# Fitting a helical minibinder to the strands of a DUF4354 protein

A protein surface built from strands poses a mixed chemical problem: a partner must cover greasy side chains, accommodate nearby charges and replace the water it strips from exposed backbone. Here that surface belonged to a DUF4354 family protein from Pseudomonas, and the partner was a 70-residue minibinder that approached it with two helices.

Target sequence: MKNAMALTLAGLLAAPSLGFAAAPDAVMVFARQGDKGSVSVGDKHFRTQAFKVRLVNAAKSEISLKNSCLVAQSAAGQSFRLDTVDEELTADTLKPGASVEGDAIFASEDDAVYGASLVRLSDRCK

Starting binder: MNKGNPKAMREATRIKDFLESIVDILEGLLLKAHKDGKVSLKEALKIAEQLEEIAEGIQQIYKKIMEALS

Here is the predicted structure of the unmutated complex.
Amino acid sequence: MKNAMALTLAGLLAAPSLGFAAAPDAVMVFARQGDKGSVSVGDKHFRTQAFKVRLVNAAKSEISLKNSCLVAQSAAGQSFRLDTVDEELTADTLKPGASVEGDAIFASEDDAVYGASLVRLSDRCK
Amino acid sequence: MNKGNPKAMREATRIKDFLESIVDILEGLLLKAHKDGKVSLKEALKIAEQLEEIAEGIQQIYKKIMEALS
Repeated sequence: MKNAMALTLAGLLAAPSLGFAAAPDAVMVFARQGDKGSVSVGDKHFRTQAFKVRLVNAAKSEISLKNSCLVAQSAAGQSFRLDTVDEELTADTLKPGASVEGDAIFASEDDAVYGASLVRLSDRCK
Repeated sequence: MNKGNPKAMREATRIKDFLESIVDILEGLLLKAHKDGKVSLKEALKIAEQLEEIAEGIQQIYKKIMEALS
């Protein structure tokens, strides 16, 4: 009896819709490729690819963005990590029907990021 | 050394921008249809994803054309 309650509580906590729905299931992501660039950090040189990104909460409930991150992808399926992002895209939440827009910049050590063409919102950040 | 064709490159960029603006208009119409209750959340997310795949395709074609013109 002692350990069965922990499994039950974990199952209940996995239920959706406790205040916030998961952002990837409710937030539309619109992205357009912008300027290419580069940046140097110490002796390292990175290539950068900007996107103009708009996030729209299409759900009827407020959505938390705190545990979500933007990921850029190439057609070949290679993913690129966010380097910098405009303040507007760092909002903690979106009210129903609300949208935010801004630039998001992704980077790679080689020129592979120049092939990035799609931006997605992920809940698997890190 | 061969120089690219800068007039054609500028025109290709203008056409790419125009095509992306058409996708933007369709995304706006989708958002309106969803807000008006004519498209469910699930269908709106699906159509938005399809529209973004079209924009990705425009970029891929544009990149190939620019490589050919450079």

All structures were generated computationally, and all binding effects were predicted from them, not measured. Each candidate was built from and compared with the parent, meaning the best design up to that point. Substitutions were always in the binder.

## 1. D24E and E27W

On helix 1, binder D24 and E27 both formed salt bridges with target R32, and E27 also lay against target F30. Together, D24E and E27W were predicted to yield a looser binder.

The candidate could not be placed reliably on the target. Tryptophan may have been too bulky for the site, or the longer acid at position 24 poorly aligned with the arginine.

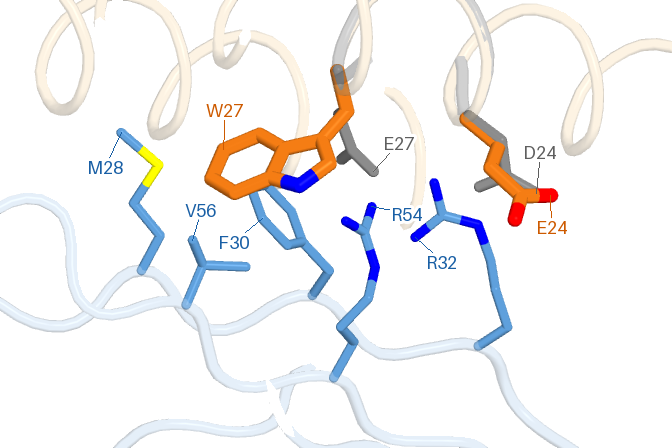
D24E and E27W are overlaid on the parent's pose, with old side chains gray, new ones orange and target residues, including F30, R32 and R54, blue. Throughout, dashed lines are the polar contacts of just the one model drawn; a bond that most other predictions lack is treated as absent in the text.

## 2. E52Q

On helix 2, binder E52 touched target F30, hydrogen-bonded to the backbone of target A31 and paired with target R32. The E52Q variant was predicted to be far better able to bind, and it became the parent.

Q52 hydrogen-bonded to the backbone of target V29 and V119 while nestling against F30, A31 and L118. Nearby packing shifted, with binder V23 reaching target R32 and binder L30 reaching target F30. An amide both donates and accepts hydrogen bonds, and is cheaper to bury than a carboxylate, which probably outweighed the lost salt bridge.

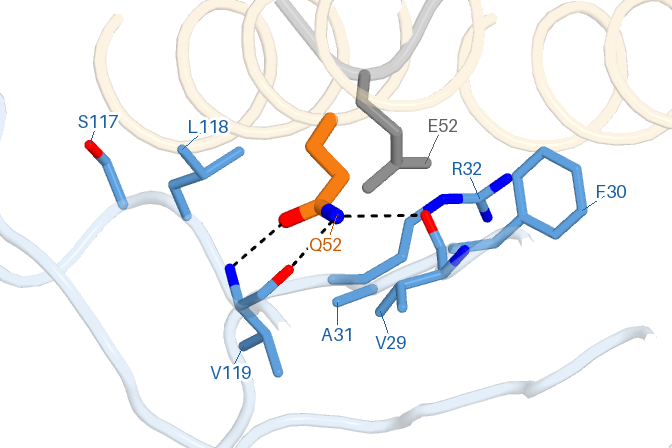
E52Q is shown with target V29, F30, A31, R32, L118 and V119.

## 3. Q52S

Q52S shortened the side chain that spanned the backbone of target V29 and V119. The candidate was expected to bind much more weakly than the parent.

No dependable binding arrangement emerged. Serine can form hydrogen bonds, but it was probably too short to reach both strands or fill the space between them.

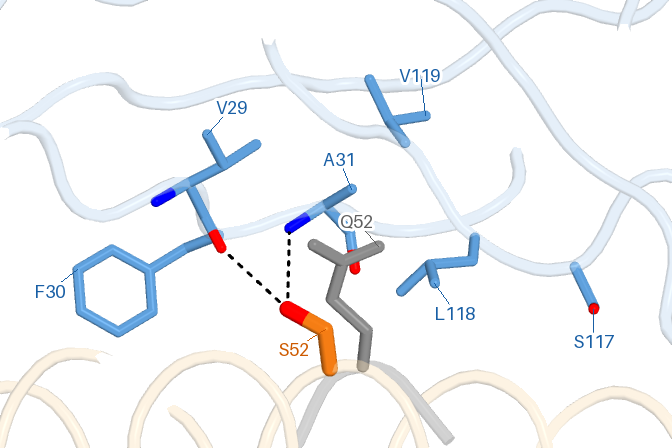
Q52S is shown with target V29, F30, L118 and V119.

## 4. E27L and L30V

Binder E27 and L30 both rested on target F30, and E27 formed salt bridges with target R32 and R54. Incorporating E27L and L30V was predicted to reduce affinity sharply.

The modelled complex was too uncertain to read. Reshaping both side chains may have spoiled the fit around the target's phenylalanine, an effect that could not be separated from the loss of charge.

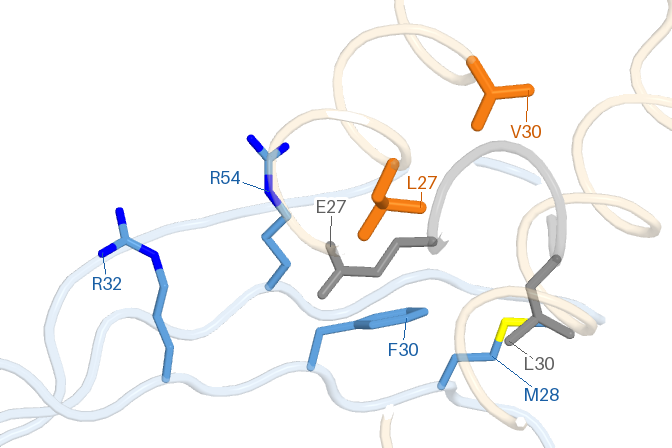
E27L and L30V appear beside target M28, F30, R32 and R54.

## 5. L45W and E49Y

Binder L45 lay against target D25 and M28, while binder E49 touched target L118 and paired with R120. Swapping in L45W and E49Y left a much weaker binder in the prediction.

W45 hydrogen-bonded to the backbone of target P24 and V27 but no longer covered M28. Y49 leaned on target V29, L118 and R120 without a salt bridge. The aromatic rings found new contacts, but these apparently did not repay what was lost.

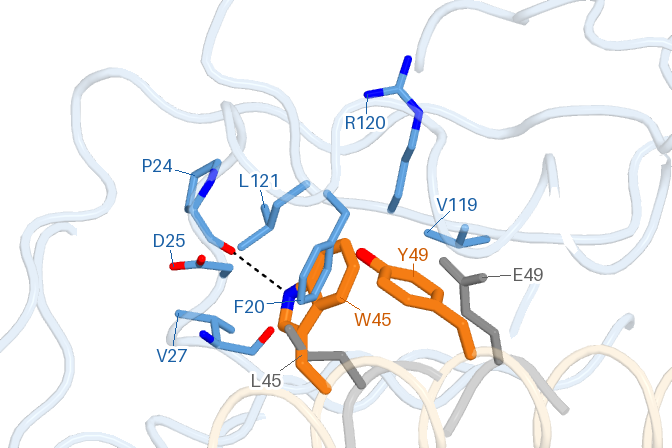
L45W and E49Y appear with target P24, D25, V27 and R120.

## 6. L30F and A55Q

Binder L30 touched target F30, and binder A55 sat against target R32. Applied together, L30F and A55Q were computed to yield a looser binder.

The new phenylalanine found no steady partner. Q55 still touched target R32, but that arginine lost its contact with binder V23 and its salt bridge to binder E27. The larger glutamine may have nudged it aside, although the lost leucine packing could also explain the decline.

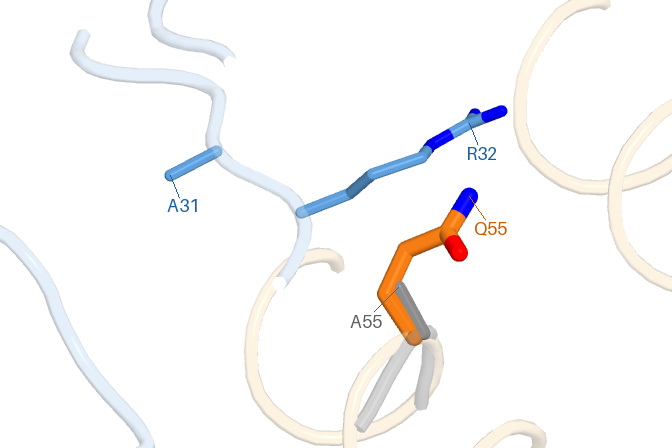
A55Q is shown beside target A31 and R32.

## 7. Q52L

Q52L put a hydrocarbon of similar size in place of the amide bonded to target V29 and V119. This variant was predicted to be far less able to bind.

Its position on the target was unresolved. A leucine side chain cannot hydrogen-bond, so it would presumably cover the target's polar backbone groups without satisfying them.

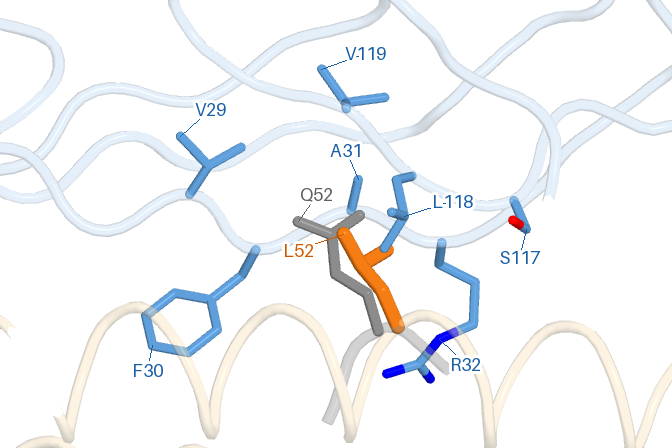
Q52L is shown among target V29, F30, A31, L118 and V119.

## 8. A48L and E56D

Binder A48 sat against target F30, and binder E56 against target S117. With A48L and E56D, the candidate was expected to bind much more weakly than the parent.

There was no trustworthy pose to inspect. Leucine may have propped helix 2 away from a surface that alanine let it approach, though the shorter acid could also have contributed.

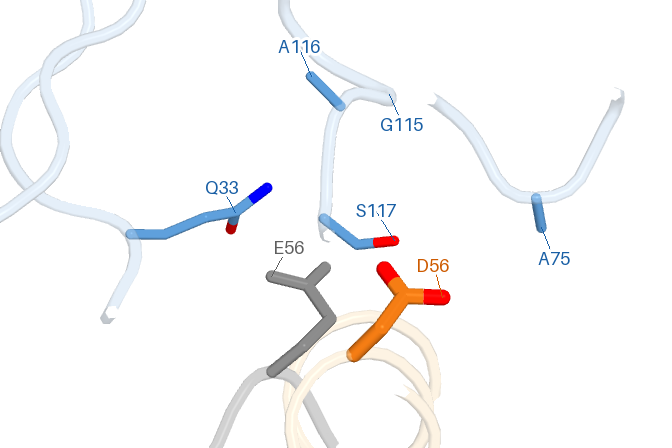
E56D appears with target Q33, G115, A116 and S117.

## 9. L41M and E56N

Binder L41 touched target A26 and A58, while binder E56 touched target S117. Incorporating L41M and E56N was predicted to boost affinity, and both were carried forward.

M41 kept leucine's partners and also reached target A59. N56 stayed against target S117, and binder E49 added packing with target R120. Flexible methionine may have followed the loop better, and a neutral amide may have been easier to bury than an acid, but neither was tested alone.

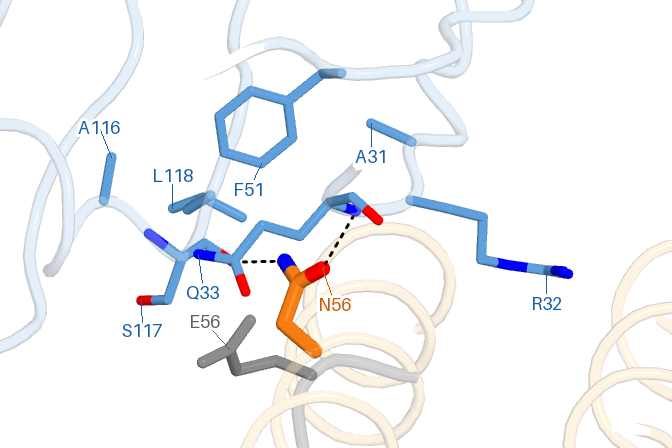
E56N is shown with target A31, Q33 and S117.

## 10. H34V and A44F

Binder H34 touched target M28 and A58 and hydrogen-bonded to the latter's backbone; binder A44 also met target M28. Swapping in H34V and A44F was predicted to leave a much weaker binder.

V34 kept only the packing with target A58, F44 remained on target M28, and binder E49 lost its packing with target R120. Crowding by the large ring was a plausible cause, though the histidine's hydrogen bond vanished at the same time.

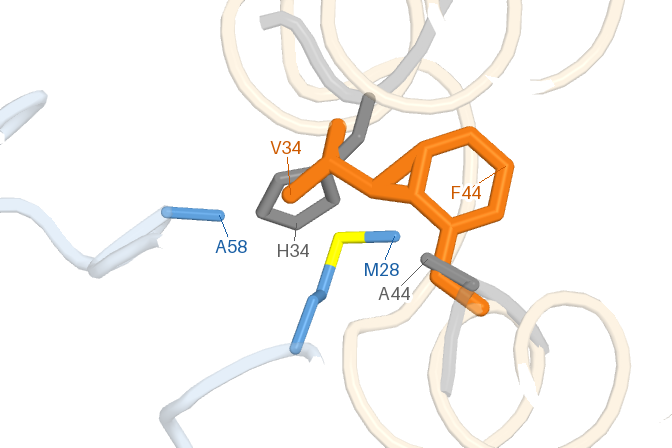
H34V and A44F appear beside target M28 and A58.

## 11. H34E and Q52I

Both original residues bonded to target backbone, binder H34 at A58 and binder Q52 at V29 and V119. H34E with Q52I yielded a far looser binder in the calculation.

E34 only grazed target A58. I52 fitted against target V29, F30, A31 and L118 but made no hydrogen bonds, and binder L30, M41 and E49 lost some packing. As with leucine, filling this site seemed a poor replacement for bonding to it, although H34E may have shared the cost.

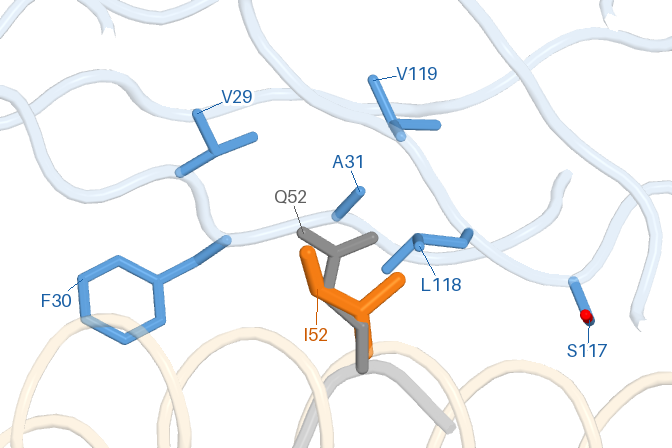
Q52I is shown among target V29, F30, A31 and L118.

## 12. E27Y

Binder E27 lay on target F30 and formed salt bridges with target R32 and R54. The E27Y variant was predicted to be much less able to bind.

Y27 kept only the contact with target F30, and binder V23, L30 and H34 all lost packing. Beyond removing the salt bridges, the bulky ring may therefore have displaced helix 1.

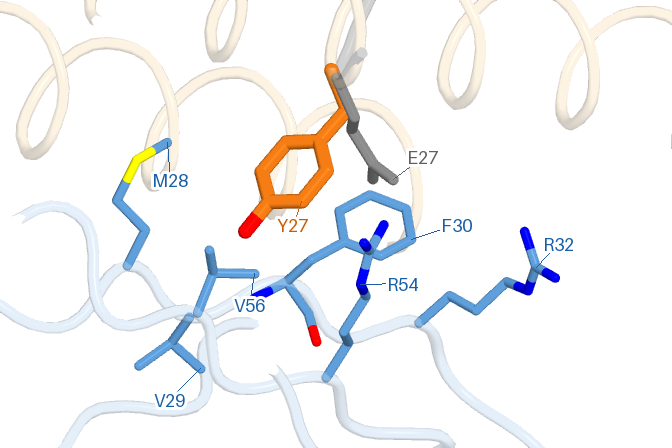
E27Y appears with target M28, F30, R32 and R54.

## 13. H34L and M41L

Binder H34 touched target M28 and bonded to A58, while binder M41 covered target A26, A58 and A59. With H34L and M41L, the candidate was expected to bind about as tightly as the parent, which was retained.

L34 rested on target A58, and L41 only brushed target D25, A26 and A58. Unless the substitutions offset each other, neither the histidine's hydrogen bond nor the methionine's reach appeared essential.

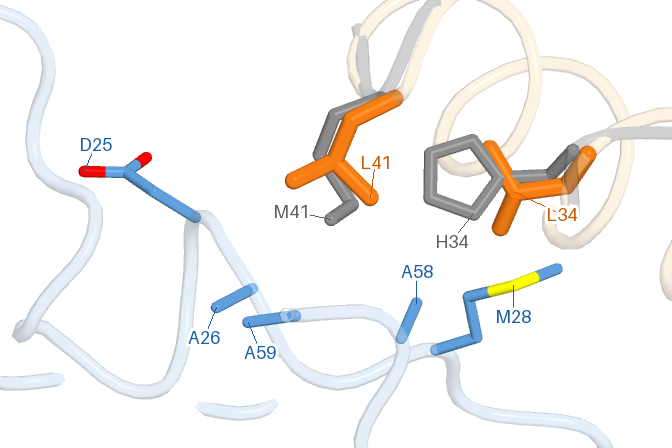
H34L and M41L are shown with target A26, M28, A58 and A59.

## 14. Q52L and K63T

Binder Q52 bridged the backbone of target V29 and V119, whereas binder K63 merely skimmed target Q33, G34 and K36. Incorporating Q52L and K63T was predicted to reduce affinity greatly.

No convincing complex formed. Q52L alone had behaved similarly in candidate 7, so the missing amide was the likeliest cause, and threonine offered no evident rescue.

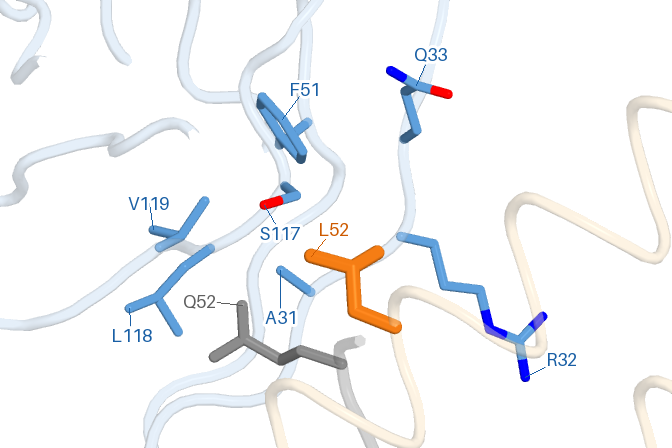
Q52L appears with target A31, R32, S117, L118 and V119.

## 15. E20L and K63N

Both positions lay at the rim, binder E20 grazing target R32 and binder K63 grazing target Q33, G34 and K36. Swapping in E20L and K63N was predicted to leave a stronger binder, which became the parent.

L20 and N63 themselves hardly met the target. However, binder N56 gained a hydrogen bond to the backbone of target A31, and binder Q60 touched target Q33 and bonded to the backbone of G115. Helix 2 may have settled differently, perhaps helped by removing a positive charge near target K36, but the contacts did not reveal which substitution mattered.

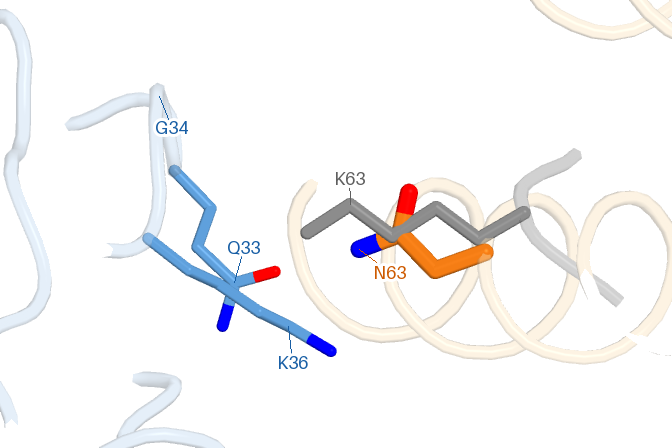
K63N is shown near target Q33, G34 and K36.

## 16. H34L and E53L

Binder H34 hydrogen-bonded to the backbone of target A58, and binder E53 to target S117. H34L with E53L was computed to yield a binder roughly equivalent to the parent, and was not adopted.

Each leucine still touched the same partner without a hydrogen bond, while binder L31 lost target V56 and binder M41 lost target A59. The original bonds may have offered little advantage over bonds to water.

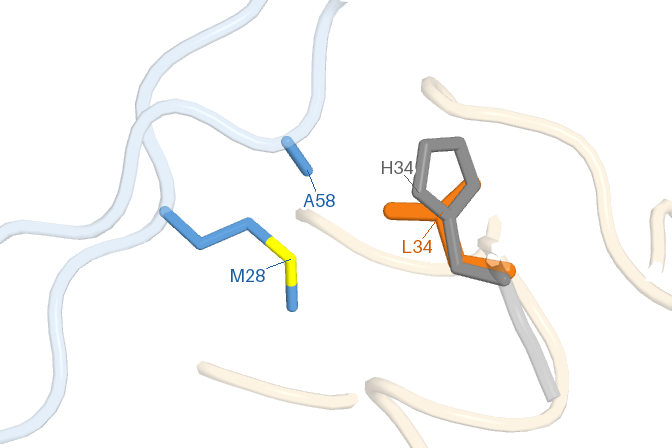
H34L appears beside target M28 and A58.

## 17. H34V

H34V alone replaced the histidine that touched and hydrogen-bonded to target A58. The variant was predicted to be about as able to bind, and the parent stayed.

V34 lay against target M28 and A58, so nonpolar packing apparently sufficed. This pointed to A44F as the main liability in candidate 10, although the parent had since changed.

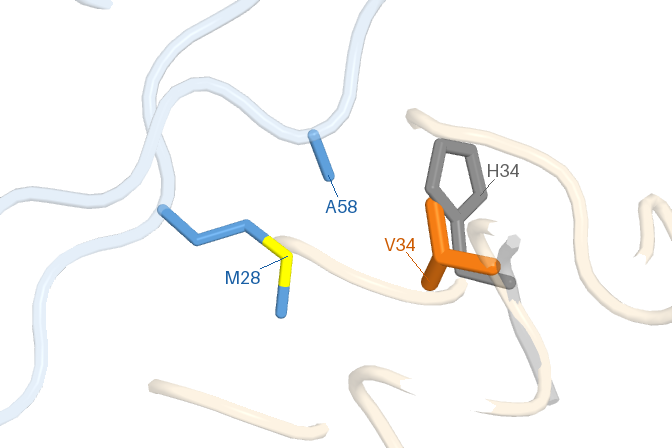
H34V is shown with target M28 and A58.

## 18. E27V

In this parent, binder E27 touched target F30 and paired with target R32, though no longer with R54. The E27V variant was expected to bind about as tightly, and was not carried forward.

V27 kept the contact with target F30. Binder L20 replaced V23 against target R32, and binder L45 reached target A26. The salt bridge thus seemed dispensable here, suggesting that size or shape contributed to the earlier losses involving this position.

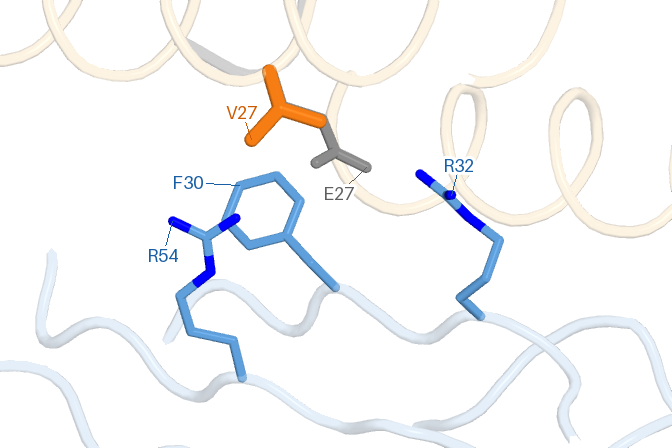
E27V appears with target F30, R32 and R54.

## The resulting design and what the target favored

Candidate 15 was the best overall, with far better predicted binding than the start and a confidently modelled interface. It carried E20L, L41M, E52Q, E56N and K63N.

Final binder: MNKGNPKAMREATRIKDFLLSIVDILEGLLLKAHKDGKVSMKEALKIAEQLQEIANGIQQIYNKIMEALS

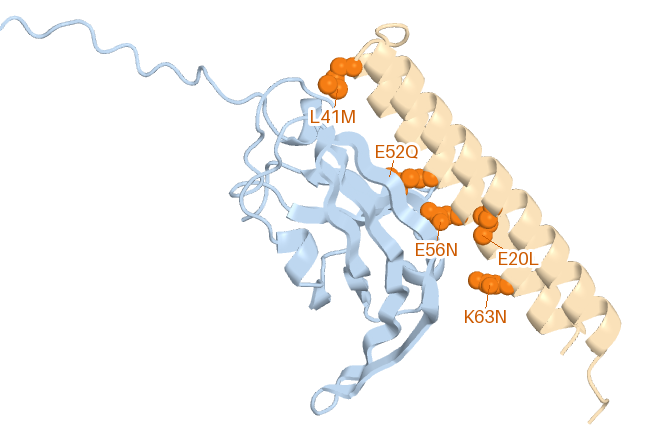
The final complex is shown with the target pale blue, the binder pale orange and side chains that differ from the start as orange spheres.

Above all, the predictions favored glutamine at binder position 52, a neutral amide long enough to bond to the backbone of target V29 and V119. Glutamate, serine and leucine each fared far worse, as did isoleucine in a pair. Binder N56 and Q60 extended this row of backbone-binding amides, although their individual worth was not isolated.

Beside that row, target M28 and F30 were covered by binder L30, L31, L45 and the small A44 and A48, while binder D24 and E49 paired with target R32 and R120, respectively. The predictions accepted glutamate or valine at binder position 27, and histidine, valine or leucine at 34. They disfavored every candidate that put an aromatic ring at 27, 30, 44, 45 or 49, or enlarged A48 or A55, though most of that evidence came from paired substitutions. The favored binder offered amides to the target's exposed backbone and compact aliphatic side chains to its hydrophobic patch, with no added bulk where the helices lay close.